The target is a peptidyl-prolyl cis-trans isomerase from Planctomycetia.

Target sequence: MSQMSVLLKTPKSIVLTNLMMLLIAIAGCGDREYAWDPLRIDSDAPTEHSTTKSGLKYKVLRKGSGDFPLDGDKVWTHFKLSLTDGTVIDNSYRMGFASEFKVGDKNHPVGFNEGMKLIAEGGMIELVMSPEIGYGDTSIGAIPGGSTIIYQIELIKIR

Starting nanobody, numbered sequentially along the chain: QVQLVESGGGSVQAGGSLRLSCAASGSNFAIVTMGWYRQAPGKQRELVAAISVGFATYYADFVKGRFTISRDNAKNTVYLQMNSLKPEDTAVYYCKADAMSRTNRDEYYDYWGQGTQVTVSS

The two are predicted to dock like this:
Amino acid sequence: MSQMSVLLKTPKSIVLTNLMMLLIAIAGCGDREYAWDPLRIDSDAPTEHSTTKSGLKYKVLRKGSGDFPLDGDKVWTHFKLSLTDGTVIDNSYRMGFASEFKVGDKNHPVGFNEGMKLIAEGGMIELVMSPEIGYGDTSIGAIPGGSTIIYQIELIKIR
Amino acid sequence: QVQLVESGGGSVQAGGSLRLSCAASGSNFAIVTMGWYRQAPGKQRELVAAISVGFATYYADFVKGRFTISRDNAKNTVYLQMNSLKPEDTAVYYCKADAMSRTNRDEYYDYWGQGTQVTVSS
């Protein structure tokens, strides 16, 4: 049955469809709305996470070449926030803008603030945060309480 | 379906402050990102600020530190604190929510409030 009612969906679906058709013509991308621009993951990126004293798990997907953020720095990022079952909760590329935040801000989870100091400007990191260092036991919008969170973060620029 | 209720608009002298609120309600959806857009007469609607469920934020360049977006996820409410208001901030401010369907995962919908007028006189 045709999904003409899909025309009531946001333009985001139409944009992704057109991009996928272009990629098909070039051969071989598949249906990844999370296929970032040619953000390179390093060929020698670790396959296993390291664990910090707080219990934060991380792996550097792409080494940056600039400075590391410090508390108080304003940074621009792109990110994907997902659950361990593969559900994508939030994706900055779908929203069409990079996010600015202050490293060390109390509004961010402890694990996020710690993780942002583990990647240099231009790099990309994956963080796995238990509820204790993440968003806690109470549901927050689309994030169920007690969730382990997977954050992939590209550090675009320290300002 | 999601309903958005905006409040906090009004008239203020240049240099003054206003705080906008937008509460989201509804069933079968989970709110991901909320934000504020504005539209002045004869202009296109433009993004002012946005905040994700994970507290990632965006501010348009024209904000220049004067506005702060915040979010109370327990209440599905977003706030825009607007300080140092200028006459060029005069516009209708619209709340927007991006929501994920609880029944059809991977389906996202944009919802808009009715708009609240902000008028800044010189």

All structures and binding effects here come from calculation rather than experiment.

What does A30→G + V53→I + T57→I + Y58→V do to the starting nanobody?

Prediction: Design 1 is a better predicted binder and becomes the parent, the best design so far, on which further mutations are made. In CDR2, I53 keeps valine's contacts with target I140, G141 and I143, and its extra carbon may fill this greasy site more fully. I57 loses one of threonine's hydrogen bonds to target E100 but keeps the backbone-to-backbone one. V58 meets target M95 as well as F97, while G30 in CDR1 only grazes target A142. The pose shifts, and no single mutation can be credited.

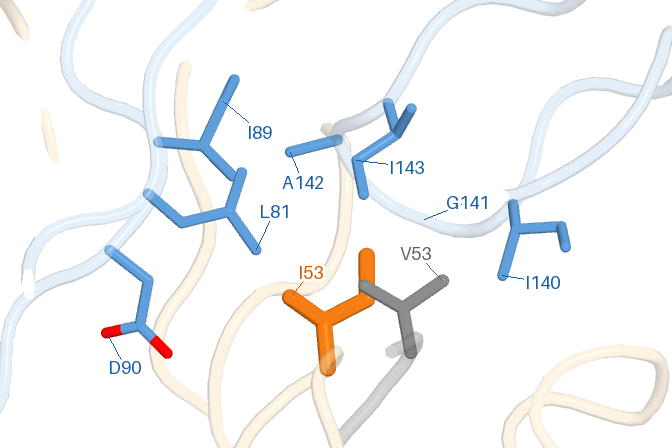
V53→I near target I140, G141 and I143, with the old side chain gray, the new one orange and target residues blue. Dashes in these pictures mark polar contacts in a single prediction; the text follows the consensus of the predictions, so the two can differ.

How does the parent respond to V32→R + T33→M + G54→F + F55→S?

Prediction: It becomes a far poorer predicted binder, with no reliable pose. In the parent, CDR1's V32 rests against target D90 and T33 makes little contact. In CDR2, G54 lies near target Y135 and Y151, and F55 lies against target N107 and H108. Three larger side chains may crowd the interface, while serine gives up an aromatic ring.

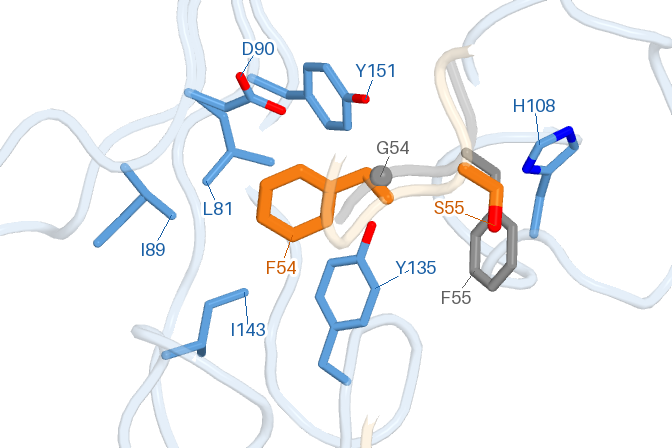
G54→F + F55→S among target H108, Y135 and Y151.

What follows from V32→S + I53→A + R102→D?

Prediction: Binding is predicted to be poorer, so design 1 stays the parent. In a shifted pose, S32 hydrogen-bonds to target D90 and the I89 backbone, and A53's backbone bonds to D90. However, A53 keeps only target I143 of isoleucine's partners, and CDR3's D102 loses arginine's bond to the target G141 backbone. The new polar contacts apparently do not repay these losses.

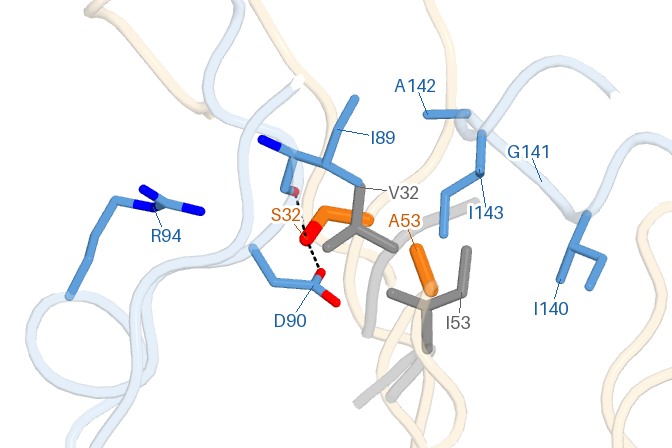
I53→A + V32→S beside target I89, D90 and I143.

How does I53→V + G54→L + F55→G + Y108→K fare?

Prediction: This too is a poorer predicted binder. The pose moves, and L54 reaches target F79, L81, D90, Y135 and Y151, so a side chain can fit here. But V53 drops target G141, G55 hardly reaches target H108, and CDR3's K108 loses tyrosine's packing on target R94 and its bond to the V88 backbone. Removing two aromatic rings may cost more than leucine adds.

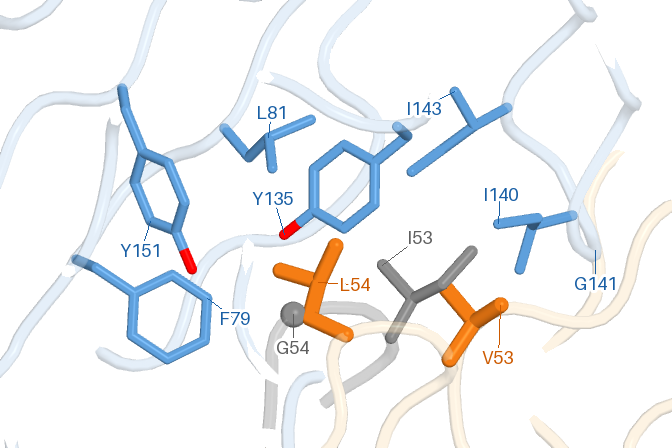
G54→L + I53→V with target F79, Y135, I140 and Y151.

What is the effect of A56→I + I57→H + R105→H + D110→L?

Prediction: The result is a much poorer predicted binder that finds no dependable pose. The parent's A56 sits against target F79 and F101, I57 pairs with the target E100 backbone, and CDR3's D110 only brushes target K12. R105, also in CDR3, forms a salt bridge with target D85, which the shorter, mostly neutral histidine is unlikely to keep.

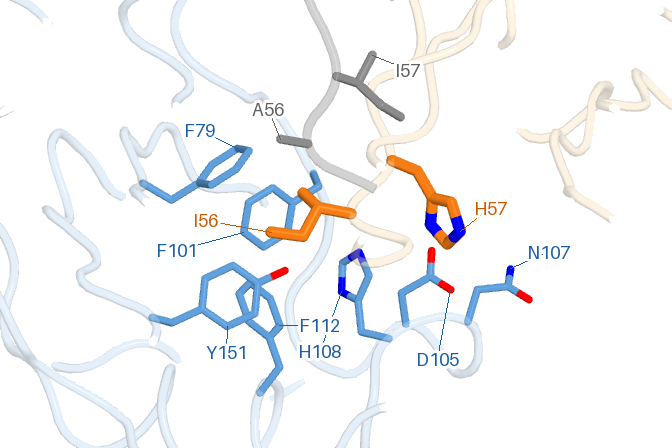
A56→I + I57→H near target F79, F101 and H108.

Where does G30→Y + S52→L + Y109→D + D110→G lead?

Prediction: Predicted binding is far poorer, and the pose is uncertain. CDR2's S52 had hydrogen-bonded to target D90, which leucine's side chain cannot do. CDR3's Y109 had leaned on target K9, T10 and P11, while G30 and D110 made only faint contact. Placing a greasy group beside the target's carboxylate is one plausible cost.

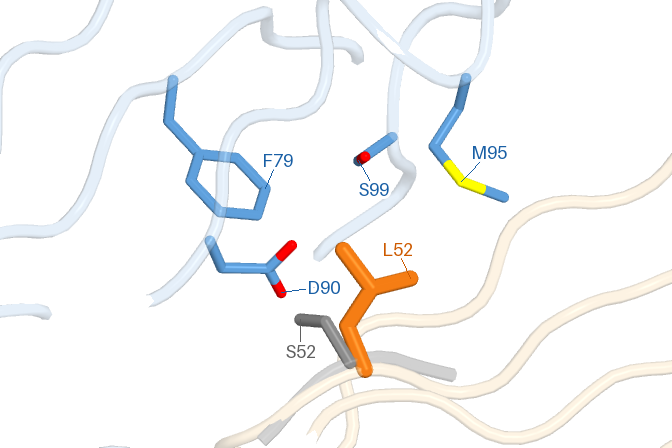
S52→L beside target F79, D90 and M95.

What happens with A56→L + I57→V + D98→F?

Prediction: Design 7 is a better predicted binder and replaces the parent. L56 extends alanine's contacts with target F79 and F101 to S99 and F112, suiting this largely aromatic patch. V57 keeps the backbone bond and also packs against target E100. In CDR3, F98 rests on target R94, which aspartate scarcely reached in the parent; an aromatic ring can lie well along arginine. Any of these may contribute.

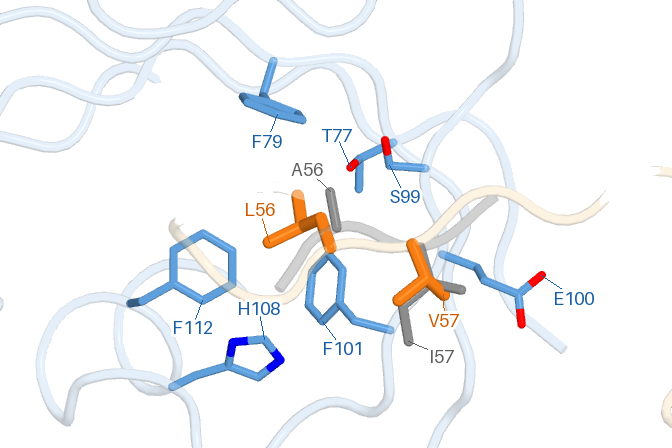
A56→L + I57→V with target F79, E100, F101 and F112.

How does F55→Y + L56→V + D106→E compare with the parent?

Prediction: It is a far poorer predicted binder, lacking a trustworthy pose. F55 had touched target N107, and CDR3's D106 had no steady partner. Valine branches closer to the backbone than leucine and may fit the target's F79 and F101 patch badly, but the parent's contacts do not explain so large a drop from such mild mutations.

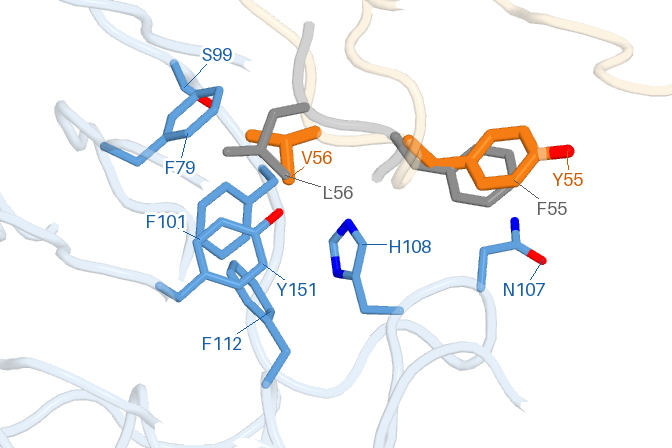
L56→V + F55→Y near target F79, F101 and N107.

What comes of F55→G + L56→A + V58→N + F98→D?

Prediction: A poorer predicted binder results, and design 7 remains the parent. As the pose shifts, G55 loses target N107 and A56 retains just target F79 and F101. N58 only skims target F97, where valine had packed, and D98 has no lasting contact with target R94 despite their opposite charges. The combined loss of nonpolar surface is a likely cause.

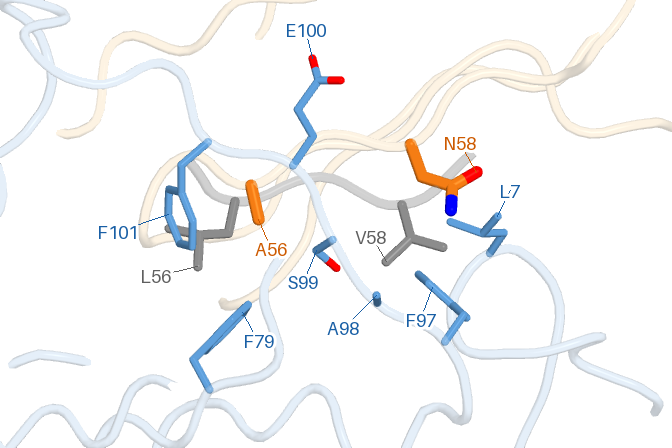
L56→A + V58→N alongside target F79, F97 and F101.

What does V57→H + M100→D + E107→H + Y109→T do?

Prediction: Modelled binding becomes much poorer, with no clear pose. V57 had paired with target E100, and CDR3's M100 had packed against target T87 and A142, where a charged aspartate is probably unwelcome. Binder E107 and Y109 had no steady contacts. Both designs with H57 have lost their pose, though neither tests it alone.

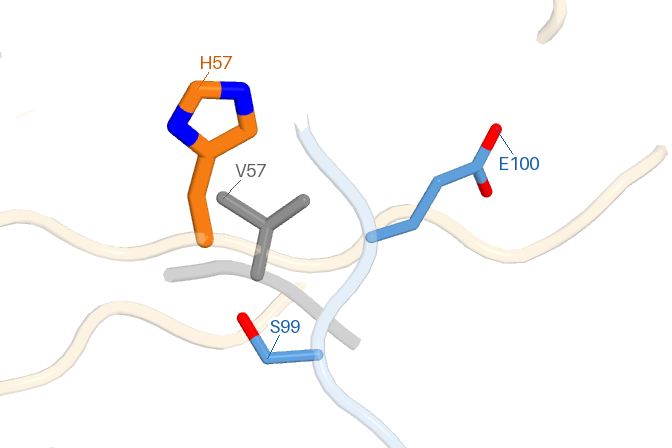
V57→H next to target S99 and E100.

How does the parent take L56→A + V57→I + V58→Y + D106→G?

Prediction: Design 11 is a better predicted binder and is carried forward. The pose shifts, with A56 touching only target F79 and F101, I57 holding the target E100 backbone, and Y58 resting on target F97. Like the aspartate before it, G106 has no stable contact. The contacts do not explain the gain, although glycine might let CDR3 settle differently. Leucine at 56 is evidently not essential.

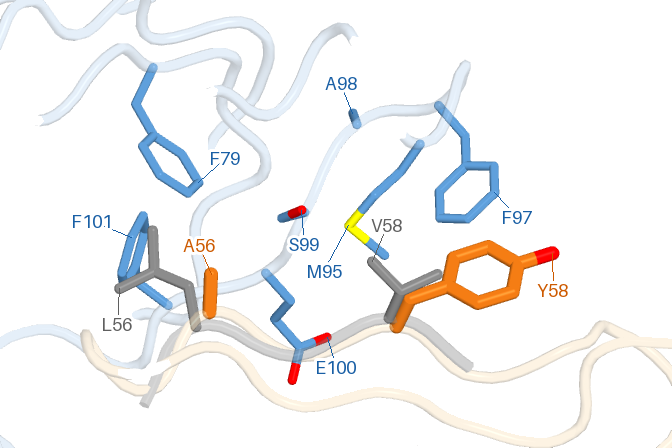
L56→A + V58→Y with target F79, F97 and F101.

What is the outcome of G30→I + A56→S + R105→Q?

Prediction: This is a far poorer predicted binder, and no pose is well supported. Isoleucine adds bulk where G30 grazed target G141 and A142, and serine brings a hydroxyl to target F79 and F101. R105 had bonded to target T87 and formed a salt bridge with D85, a charge pair that neutral glutamine cannot supply. Each is a possible cause.

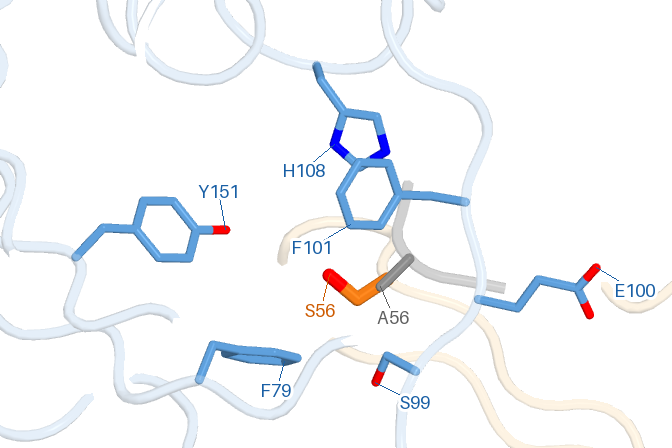
A56→S facing target F79 and F101.

What does I31→N do on its own?

Prediction: It makes a much poorer predicted binder. CDR1's I31 had formed a backbone-to-backbone hydrogen bond with target A142, whereas N31 holds no steady contact. The pose shifts, pulling binder F98 off target R94 and binder M100 off target T87 and I89, and new contacts from binder T33 and A50 do not compensate. Since asparagine has the same backbone groups, isoleucine's side chain probably helps position the loop.

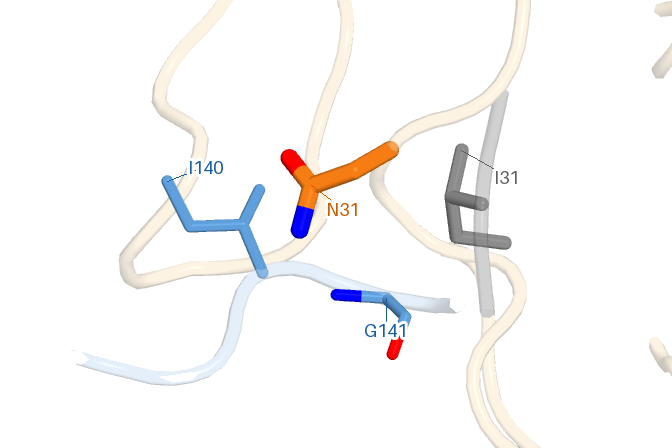
I31→N near target I140 and G141.

What does I57→K do on its own?

Prediction: Design 14 is a better predicted binder and becomes the parent. K57 keeps the backbone bond to target E100, and in the shifted pose binder Y58 gains target S92, M95 and A98. Lysine's positive charge may suit the nearby glutamate, but no salt bridge appears, so the benefit could come through the neighboring tyrosine's broader packing.

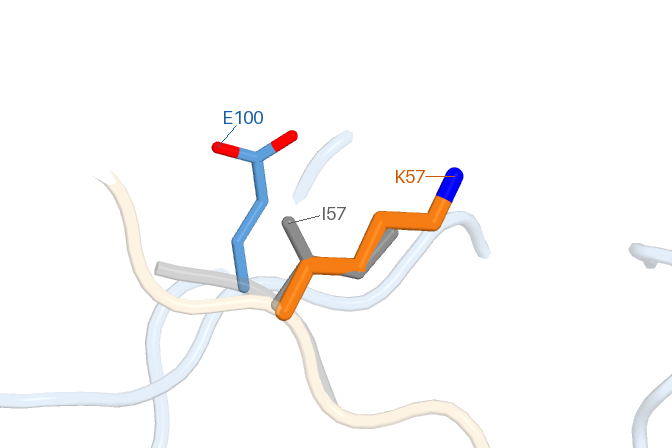
I57→K beside target E100.

How does G30→V + I53→L + K57→R + Y58→S turn out?

Prediction: Binding is predicted to be far poorer, with the pose unresolved. Serine is too small to replace Y58 across target S92, M95, F97, A98 and S99, a plausible main loss. Leucine also changes the shape presented to target I140 and I143, and valine adds bulk near target A142. Arginine keeps lysine's charge by target E100, but its own effect is unknown.

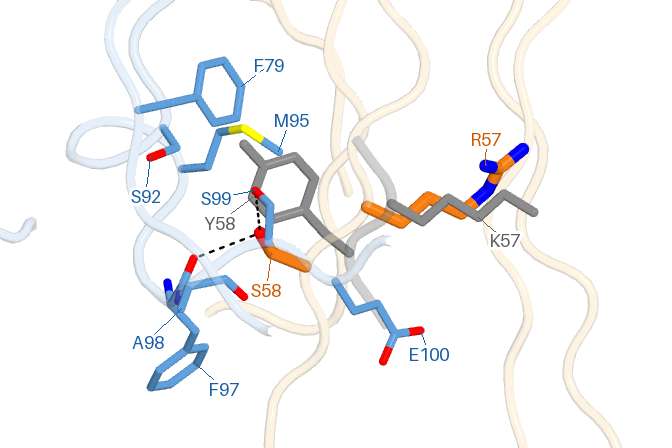
Y58→S + K57→R with target M95, F97 and E100.

What results from F55→E + A56→N + Y59→H + F98→M?

Prediction: The design is a far poorer predicted binder. E55 touches target N107 and H108, N56 hydrogen-bonds to target Y151 but loses F101, and CDR2's H59 bonds to target E100, where tyrosine had packed. Meanwhile M98 barely reaches target R94, and the shifted pose strips binder Y58 of target S92, M95 and A98. New hydrogen bonds again seem a weak substitute for packing.

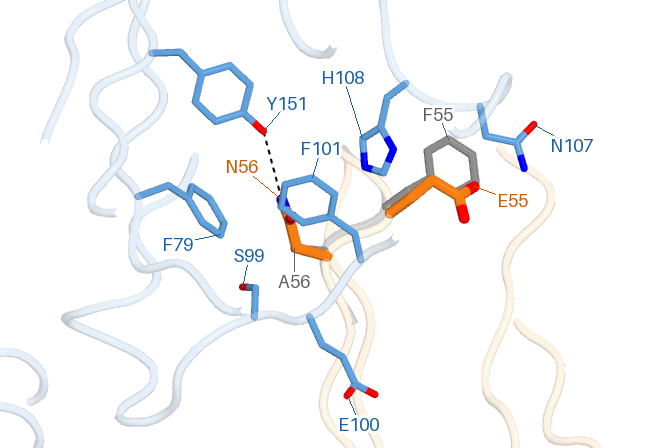
A56→N + F55→E among target F79, N107, H108 and Y151.

What is the effect of T33→M + A56→I + Y59→N?

Prediction: Computed binding is much poorer, so the parent is kept. In a shifted pose, M33 reaches target M95 and I56 meets target F79, S99, F101 and F112, while N59 loses tyrosine's contact with target E100. These partners of I56 match those of L56 in design 7, so the contacts alone do not account for the drop.

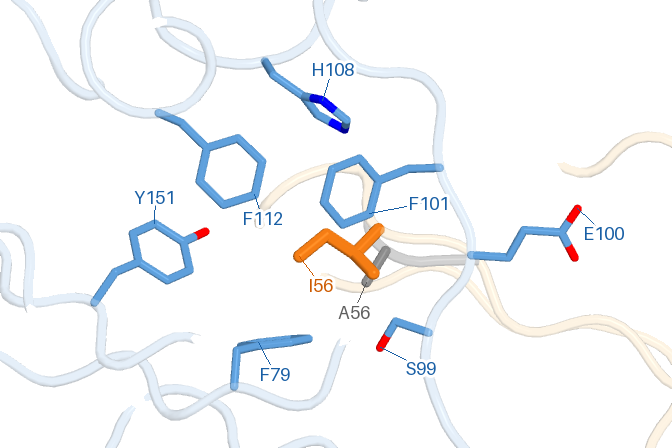
A56→I against target F79, F101 and F112.

Design 14 is the best overall, a far better predicted binder than the start, with a confidently modelled interface. It carries A30→G + V53→I + T57→K + D98→F + D106→G.

Final sequence: QVQLVESGGGSVQAGGSLRLSCAASGSNFGIVTMGWYRQAPGKQRELVAAISIGFAKYYADFVKGRFTISRDNAKNTVYLQMNSLKPEDTAVYYCKAFAMSRTNRGEYYDYWGQGTQVTVSS

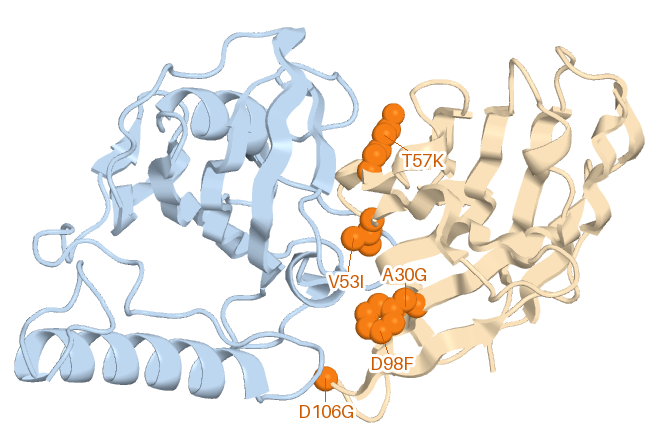
The whole final complex, with the target pale blue, the binder pale orange and side chains that differ from the start as orange spheres.

The predictions favor an interface centered on CDR2: serine at 52 to bond with target D90, isoleucine at 53 against target I140 and I143, phenylalanine at 55 by target N107, and alanine or leucine at 56 against target F79 and F101. Position 57 pairs its backbone with target E100, and lysine does better there than isoleucine. Tyrosines at 58 and 59 cover target F97 and E100.

Around this core, they favor I31 in CDR1 to hold the backbone against target A142. In CDR3 they favor an aromatic ring at 98 on target R94, nonpolar M100 against target T87 and I89, R102 and Y108 to bond with the target backbone, and a positive R105 for target D85.

The mutations to avoid are I31→N and, less certainly because they came only in combinations, bulky residues at 30, polar or beta-branched ones at 56, histidine at 57, and any that sacrifice R105's charge or trade nonpolar packing for extra hydrogen bonds.